Mutating a minibinder against a Bacteroidota response regulatory domain

The target is a response regulatory domain-containing protein from Bacteroidota. Its binding site is a helical surface bordered by loops, and the binder is an 86-residue miniprotein.

Target sequence: MTLSSYRVLIVDDNPTFAKALTMLIRSVLGAKLSVLDVATNGKEAIEKALKDERYNVIFMDVNMPEMDGIAATQIINRSLYRDTKIIAVSFLKDINTVKAMLESGAENFLYKDKLTIESIEKVFDISNKFEEKPL

Starting binder: DEELKREVRRAIRRAEEESPGKGERAFAVALALEIDILKERFKERGEGDDPATVRIFNEAMDAIEDAFENGIPRSALIERIERILQ

Co-folded model of the target and the binder:
């Protein structure tokens, strides 16, 4: 029985990006991906993240039309006590937006046009595993 | 001639460059990301709502998802996208 399983939430109102990121995450995680959900706005993201479901990683789009990713990140980060990573994603190259997301509790910031297998592996700490104990 | 067709073909070339030797699923992922980048660029220029443009992006993404799920070779995926573009 695998103990390394991931519950992932993607928050983005762009269905094309959500589909592309889903495929990328599935390619990286394979059988380790237990749950992958999509929220299309900040309100839905807060509702999903604060239910009894526990996500390991949340990919949060910065630029959404209503409640933006900054506000949603602040709310989710203040409500979480566990090791949930919030990763900001954006096409925007604005340094002030990057700073705001990191100050809101995002662990890292990724540009949507620079995503790679390696950048996603780093989010899940897959490439840094040097030692596995036999069990 | 047509800018959208040229840009989709450029996206295909970029996806090939990003996935050499990485298998068919890696190509599908790379192409999906390139299509999203292109769609965002058209949206920023006020061209994202054109019905033909919306159709091409939606049909291309459907083709890419099908290729990812079913292990369709990149040559067959590219051929399907070319038919979408005409």
């Amino acid at each position: 029985m695998t103990l390394s399983s991931y519950r992932v939430l993607i928050v983005d109102d762009n269905p094309t990006f959500a589909k592309a990121l889903t495929m990328l995450i599935r390619s990286v995680l394979g059988a380790k991906l237990s749950v992958l959900d999509v929220a299309t706005n900040g309100k839905e993201a807060i509702e999903k993240a604060l239910k009894d479901e526990r996500y390991n990683v949340i990919f949060m789009d910065v630029n959404m039309p209503e409640m933006d990713g900054i506000a949603a990140t602040q709310i989710i980060n203040r409500s979480l006590y566990r090791d949930t990573k919030i990763i900001a994603v954006s096409f925007l190259k604005d340094i002030n937006t990057v700073k705001a997301m990191l100050e809101s509790g995002a662990e890292n910031f990724l540009y949507k046009d620079k995503l790679t297998i390696e950048s996603i592996e780093k989010v899940f700490d897959i490439s840094n595993k040097f030692e596995e104990k036999p069990l | 001639d047509e800018e959208l067709k040229r840009e989709v073909r450029r996206a295909i070339r970029r996806a090939e460059e990003e996935s050499p030797g990485k298998g068919e699923r890696a190509f599908a992922v790379a192409l999906a990301l390139e299509i999203d980048i292109l769609k965002e660029r058209f949206k920023e220029r006020g061209e994202g709502d054109d019905p033909a443009t919306v159709r091409i992006f939606n049909e291309a993404m459907d083709a890419i998802e099908d290729a990812f799920e079913n292990g369709i070779p990149r040559s067959a995926l590219i051929e399907r996208i070319e038919r979408i573009l005409q």

The site has a hydrophobic middle (Phe17, Ala20, Met23, Leu24), with Phe91, Leu115 and Ile117 nearby and polar residues such as Asn14, Thr16, Lys19, Arg26 and Glu118 around it. The binder meets it mainly with helices 2 and 3. Each variant is made from the parent, meaning the best design so far, and all mutations are in the binder. Every structure and outcome here comes from computation rather than experiment.

1. What does Ile37→Val do in helix 2? It is predicted to be tolerated, with no clear gain, so the parent stays. Valine is one carbon smaller but rests against the target's Asp113 just as isoleucine does, and the binder's Ala32 picks up a contact with target Met23. The extra carbon appears dispensable.

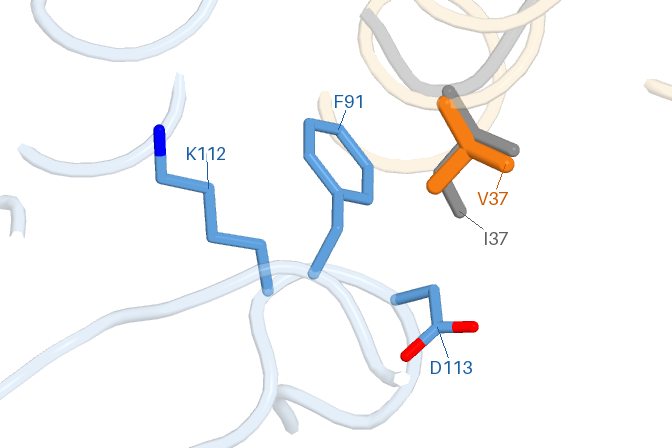
Ile37→Val, with the old side chain in gray, the new one in orange, and target Phe91, Lys112 and Asp113 in blue. In every panel, a dashed line is a polar contact in that particular model; only those that persist from model to model count as bonds in the text.

2. How does Lys22→Arg fare in the loop before helix 2? It is expected to enhance affinity, and this variant becomes the parent. Lysine only grazes the target's Glu118, whereas arginine forms a salt bridge with it. Both are positive, so arginine's longer reach and broader charged group probably make the difference.

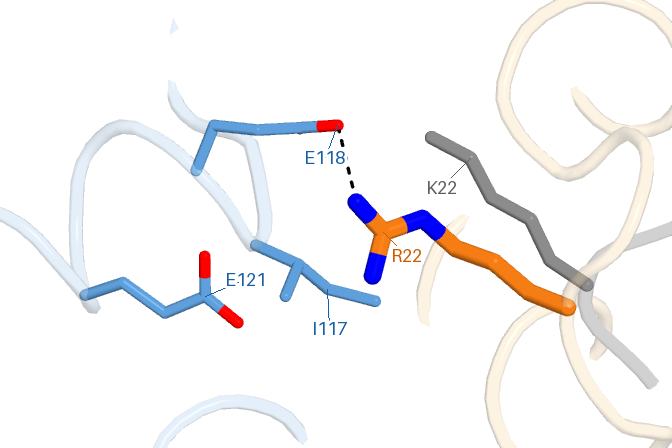
Lys22→Arg beside target Ile117, Glu118 and Glu121.

3. What follows from Asp36→His in helix 2? The variant is predicted to bind more weakly and is set aside. Aspartate hydrogen-bonds to the target's Asn14 and the backbone of its Phe17, while histidine simply lies against target Phe17 and Phe91. The binder's Glu40 takes up a bond to Asn14, but its Leu33 loses target Ala20. The ring may be too bulky for this spot.

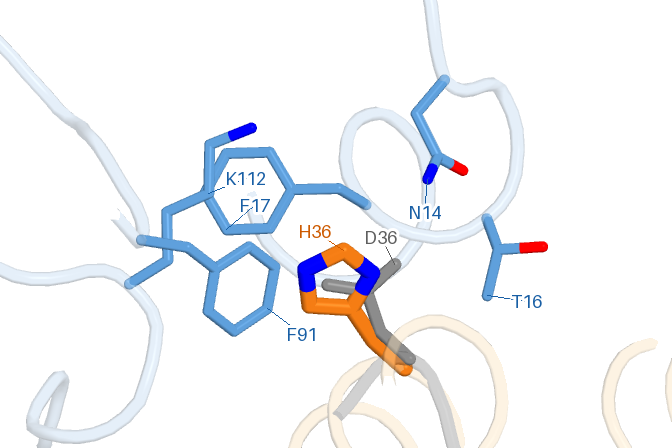
Asp36→His among target Asn14, Thr16, Phe17 and Phe91.

4. Does Glu40→Asp, further along helix 2, matter? It is predicted to be very damaging, so glutamate stays. Both acids touch the target's Phe91, and the only contact lost is a distant one, between binder Glu65 and target Met23. The contacts do not explain so large an effect.

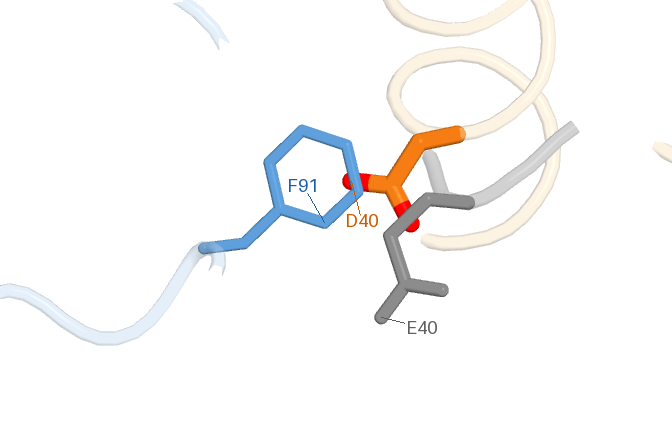
Glu40→Asp next to target Phe91.

5. What about the same shortening in helix 3, Glu65→Asp? By the model, this variant is far less likely to bind, and it is dropped. Glutamate lies along the target's Lys19 and Met23 and forms a salt bridge with the lysine. Aspartate keeps only Met23, apparently because it is too short to carry its charge to Lys19.

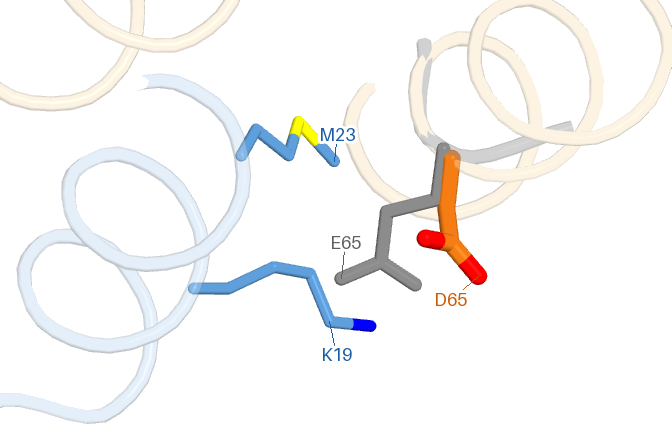
Glu65→Asp with target Lys19 and Met23.

6. How does helix 2 respond to Val29→Ile + Ala32→Leu + Leu33→Ser? The combination is expected to reduce affinity sharply and is not kept. In the parent, Val29 sits on target Met23 and Leu24, Ala32 on target Ala20, and Leu33 on target Ala20 and Leu115. The variant cannot be placed reliably on the target. Crowding and lost hydrophobic surface are both plausible, but no single mutation can be blamed.

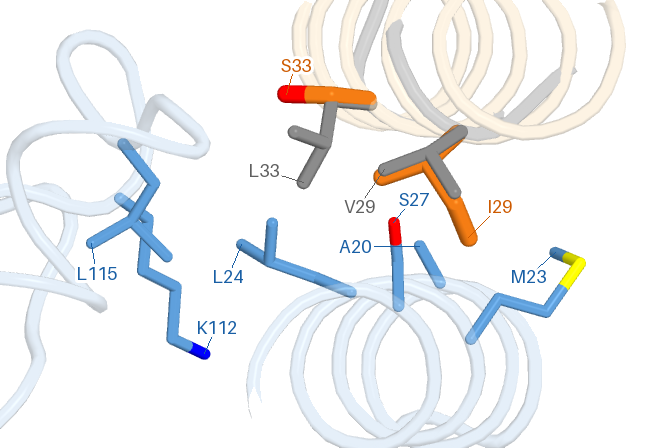
Val29→Ile + Leu33→Ser, overlaid on the parent's pose, near target Ala20, Met23, Leu24 and Leu115.

7. What happens with Ala32→Glu alone? The variant is far inferior by the score, and alanine remains. Its methyl group on helix 2 meets the target's Ala20, and with glutamate the model finds no dependable binding arrangement. Two facing alanines let helices approach closely, which probably leaves little room for a long, charged side chain.

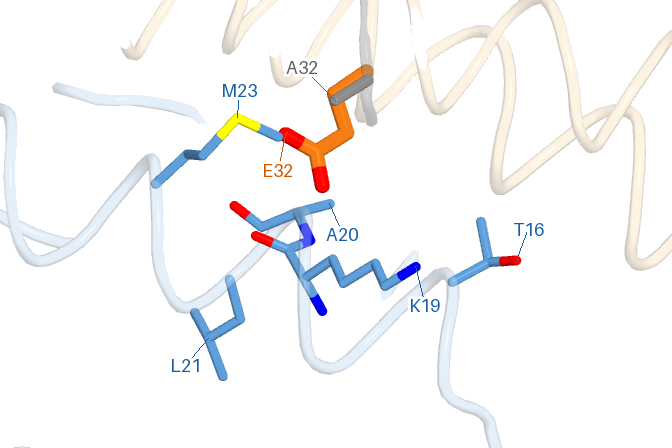
Ala32→Glu, overlaid on the parent's pose, near target Thr16, Lys19, Ala20 and Met23.

8. What is the effect of Phe68→Ile in helix 3? Binding is predicted to be much weaker, so the parent is unchanged. Phenylalanine covers the target's Met23 and Arg26, while the isoleucine variant has no trustworthy docked position. A shorter, branched side chain presumably cannot replace the broad face of the ring, although both are hydrophobic.

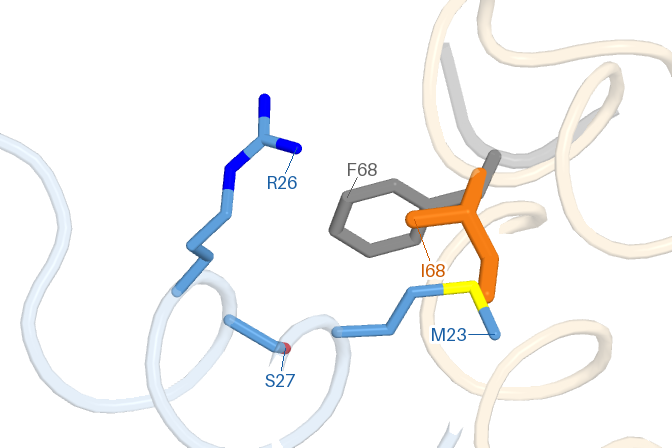
Phe68→Ile, overlaid on the parent's pose, beside target Met23, Arg26 and Ser27.

9. Where does Asp36→Ser in helix 2 lead? It is predicted to be highly advantageous and is carried forward. Serine gives up the hydrogen bonds to target Asn14 and the Phe17 backbone but still nestles against target Thr16 and Phe17, and binder Leu33 gains target Leu24. Burying a charge means stripping away its water, so aspartate may cost more than its bonds repay. Unlike histidine, serine removes that charge without adding bulk.

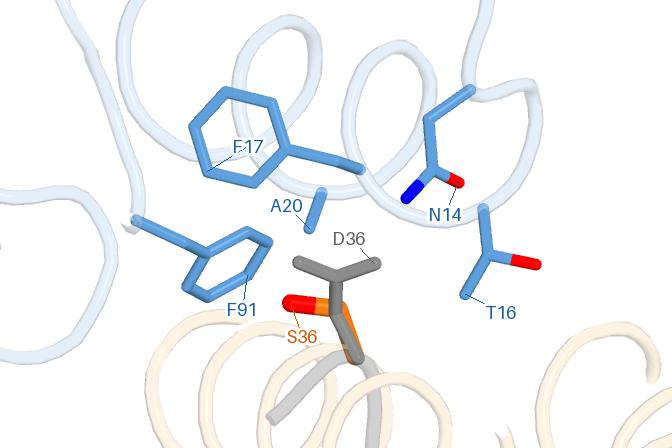
Asp36→Ser among target Asn14, Thr16, Phe17 and Ala20.

10. What do Met61→Lys + Glu65→Gly + Glu69→Asp do to helix 3? Together they are predicted to be severely damaging and are discarded. The parent's Met61 touches target Thr16, and its Glu65 and Glu69 form salt bridges with target Lys19 and Arg26, respectively. No reliable complex emerges for the variant. Lost charge pairing or a helix loosened by glycine could contribute, but the effects cannot be separated.

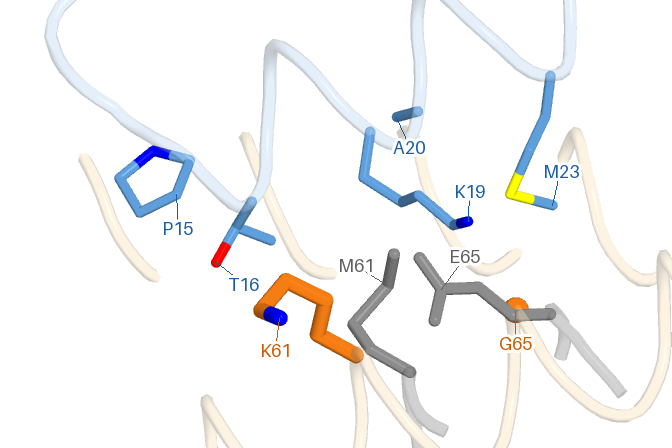
Met61→Lys + Glu65→Gly near target Thr16, Lys19, Ala20 and Met23.

11. And the charge reversal Glu65→Lys? It is expected to reduce affinity greatly, so glutamate is retained. Lysine still touches the target's Met23 but loses its Lys19, which probably repels the new positive charge. Elsewhere, binder Leu33 leaves target Leu115, and binder Glu69 loses its salt bridge with target Arg26.

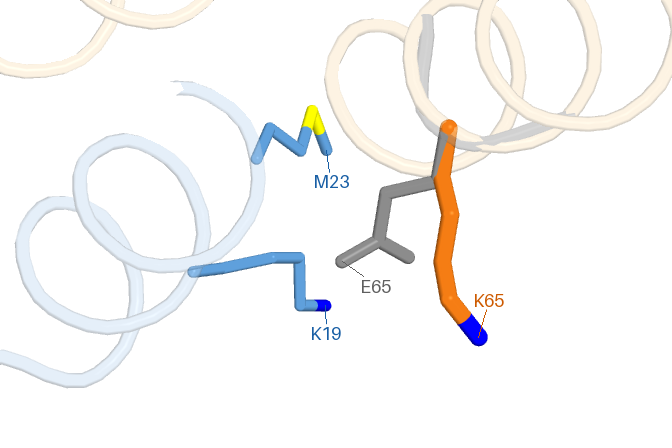
Glu65→Lys with target Lys19 and Met23.

12. How does Arg22→Gln + Met61→Phe + Phe68→Ile, spanning the loop and helix 3, compare? It is far inferior by the score and goes no further. The binder shifts: Phe61 reaches beyond target Thr16 to Ala20 and Met23, Ile68 keeps target Met23 but loses Arg26, and Gln22 brushes only target Ile117, where arginine by now lightly touches both Ile117 and Glu118. New contacts form with target Phe91 and Lys112, but binder Ala32, Ile64 and Glu69 lose their partners. Phe68→Ile is a suspect, given variant 8.

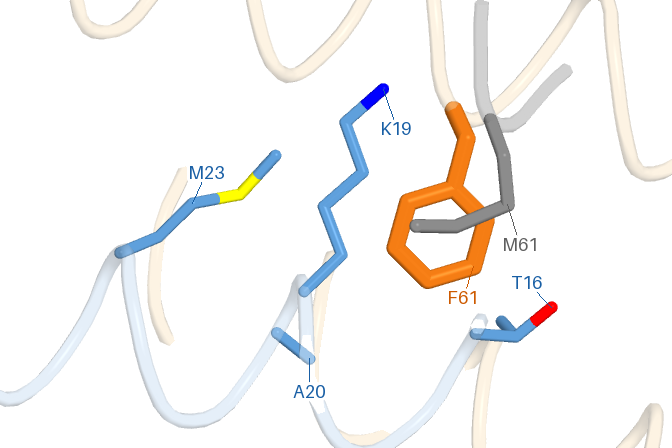
Met61→Phe beside target Thr16, Lys19, Ala20 and Met23.

13. What comes of Ala26→Asp + Lys39→Glu + Glu40→His along helix 2? This variant is predicted to bind more tightly and becomes the parent. Where alanine hardly reaches target Ile117, Asp26 rests on it and hydrogen-bonds to target Ser27. Glu39 keeps lysine's hydrogen bond to target Thr16 and adds one to Asn14, while His40 takes over the contact with target Phe91. The added bonds may help, though the credit belongs to the set.

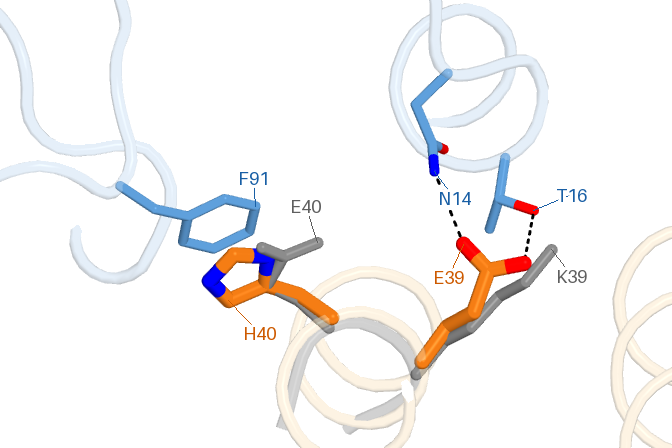
Lys39→Glu + Glu40→His with target Asn14, Thr16 and Phe91.

14. Does Glu65→Val change the picture in helix 3? It is predicted to be tolerated, without displacing the parent. Valine only skims target Lys19 and Met23, while binder Met61 gains a contact with Lys19. In this parent, Glu65 touches both target residues but no longer forms the salt bridge, so there may be less to lose than before.

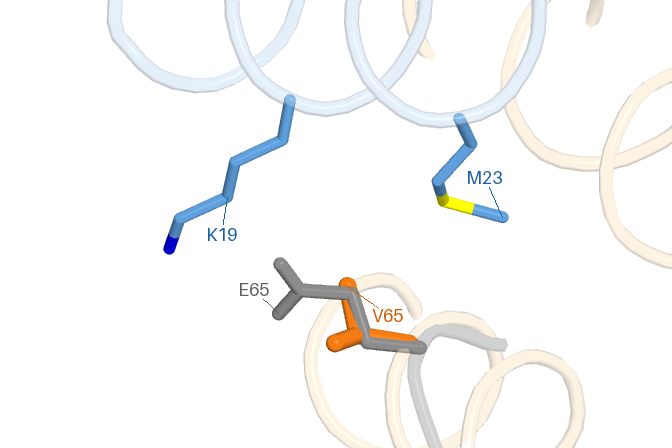
Glu65→Val with target Lys19 and Met23.

15. What does removing a helix 2 side chain with Asp26→Gly do? By the model, the variant is about as likely to bind, and the parent stays. The hydrogen bond to target Ser27 disappears and the contact with target Ile117 fades, while binder Met61 again gains target Lys19. This suggests that Asp26 is not the main source of the gain in variant 13.

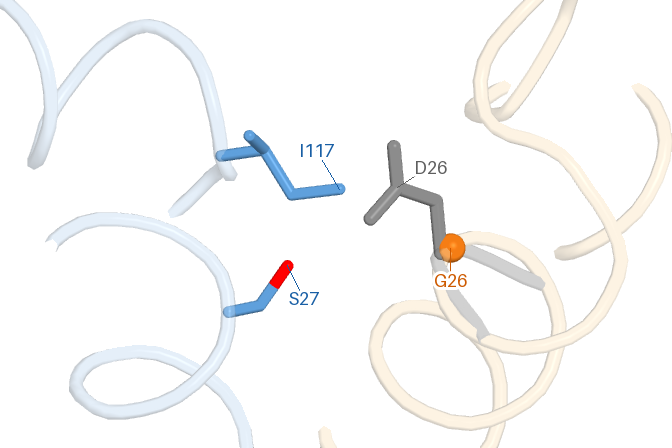
Asp26→Gly near target Ser27 and Ile117.

16. How do Ser36→Glu + His40→Ala + Phe68→Tyr act across the two helices? They are expected to reduce affinity and are not adopted. Glu36 adds hydrogen bonds to target Asn14, Thr16 and the Phe17 backbone, Tyr68 adds others to target Ser27 and the Met23 backbone, and Ala40 still touches target Phe91. Binder Asp62 pairs with target Lys19, but binder Arg22 and Glu39 lose their packing on target Ile117 and Thr16. Burying an acid at position 36 again may outweigh the new bonds, although this variant does not isolate it.

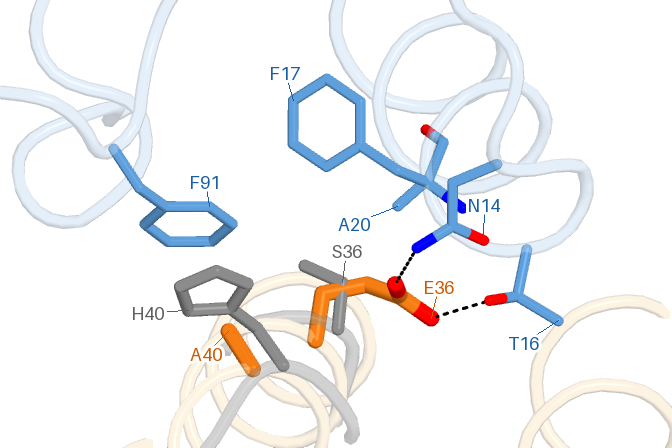
Ser36→Glu + His40→Ala among target Asn14, Thr16, Phe17 and Phe91.

17. What is the result of Lys43→Tyr, late in helix 2? The variant is about level by the score, so lysine remains. Either side chain makes only glancing contact with the target's Asn14, which suggests that this position lies at the fringe of the interface.

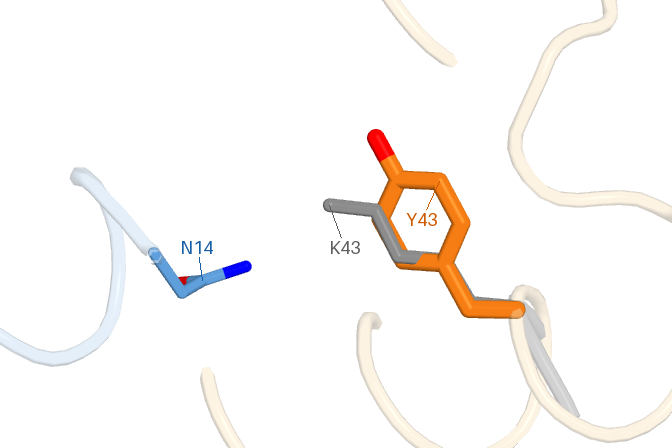
Lys43→Tyr near target Asn14.

18. What happens with Asp26→Leu + Ile64→Leu + Glu65→Pro in helices 2 and 3? The variant is predicted to bind far more weakly and is set aside. The binder shifts, and none of the new residues holds a steady contact, whereas the old ones engage target Ser27, Ile117, Met23 and Lys19. Binder Arg22 and Leu33 also lose target Ile117 and Leu115. Proline may distort helix 3, though its share is uncertain.

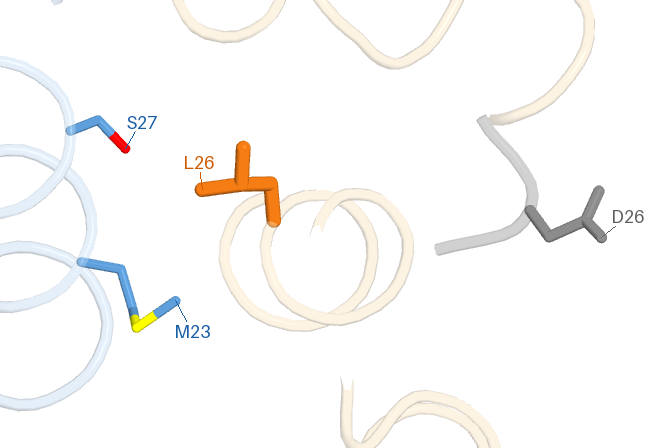
Asp26→Leu, with the parent overlaid on the variant's pose, near target Met23 and Ser27.

The best design overall is variant 13, which carries Lys22→Arg + Ala26→Asp + Asp36→Ser + Lys39→Glu + Glu40→His. It is far superior to the start by the score, and its interface is modelled with confidence.

Final binder: DEELKREVRRAIRRAEEESPGRGERDFAVALALEISILEHRFKERGEGDDPATVRIFNEAMDAIEDAFENGIPRSALIERIERILQ

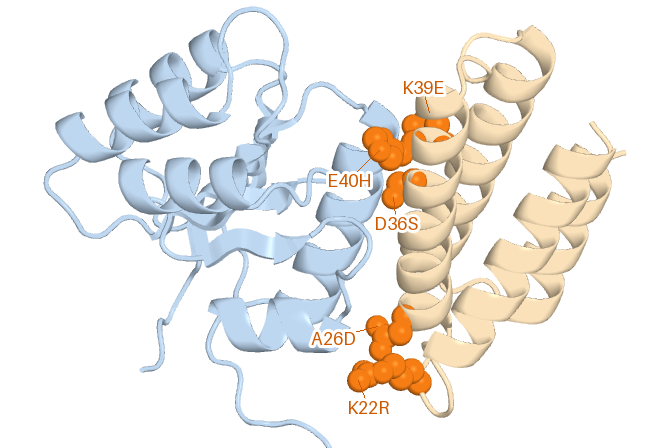
The final complex, with the target in pale blue, the binder in pale orange, and side chains that differ from the start as orange spheres.

What does this target want from a binder? The predictions favor a closely fitted hydrophobic center, with binder Val29, Ala32, Leu33, Ile64 and Phe68 covering target Ala20, Met23, Leu24 and Leu115. Single mutations support alanine at 32, an aromatic ring at 68 and a small, neutral serine at 36, facing target Thr16 and Phe17. The evidence for positions 29, 33 and 64 comes only from contacts and combined mutations.

Around that center, the predictions favor arginine at binder position 22, near target Ile117 and Glu118, although its salt bridge does not persist in the final model. Binder Glu39 and His40, introduced together, appear to suit target Asn14, Thr16 and Phe91, and binder Glu69 pairs with target Arg26. Glutamate fits position 65, with valine tolerated in the final parent, and positions 26, 37 and 43 show some latitude.

The predictions argue against a long, charged residue at 32, an acid or a bulky ring at 36, isoleucine at 68, aspartate at 40 or 65, and lysine at 65 opposite target Lys19. Extra hydrogen bonds alone are a poor guide: the one large predicted gain comes from a mutation that gives some up.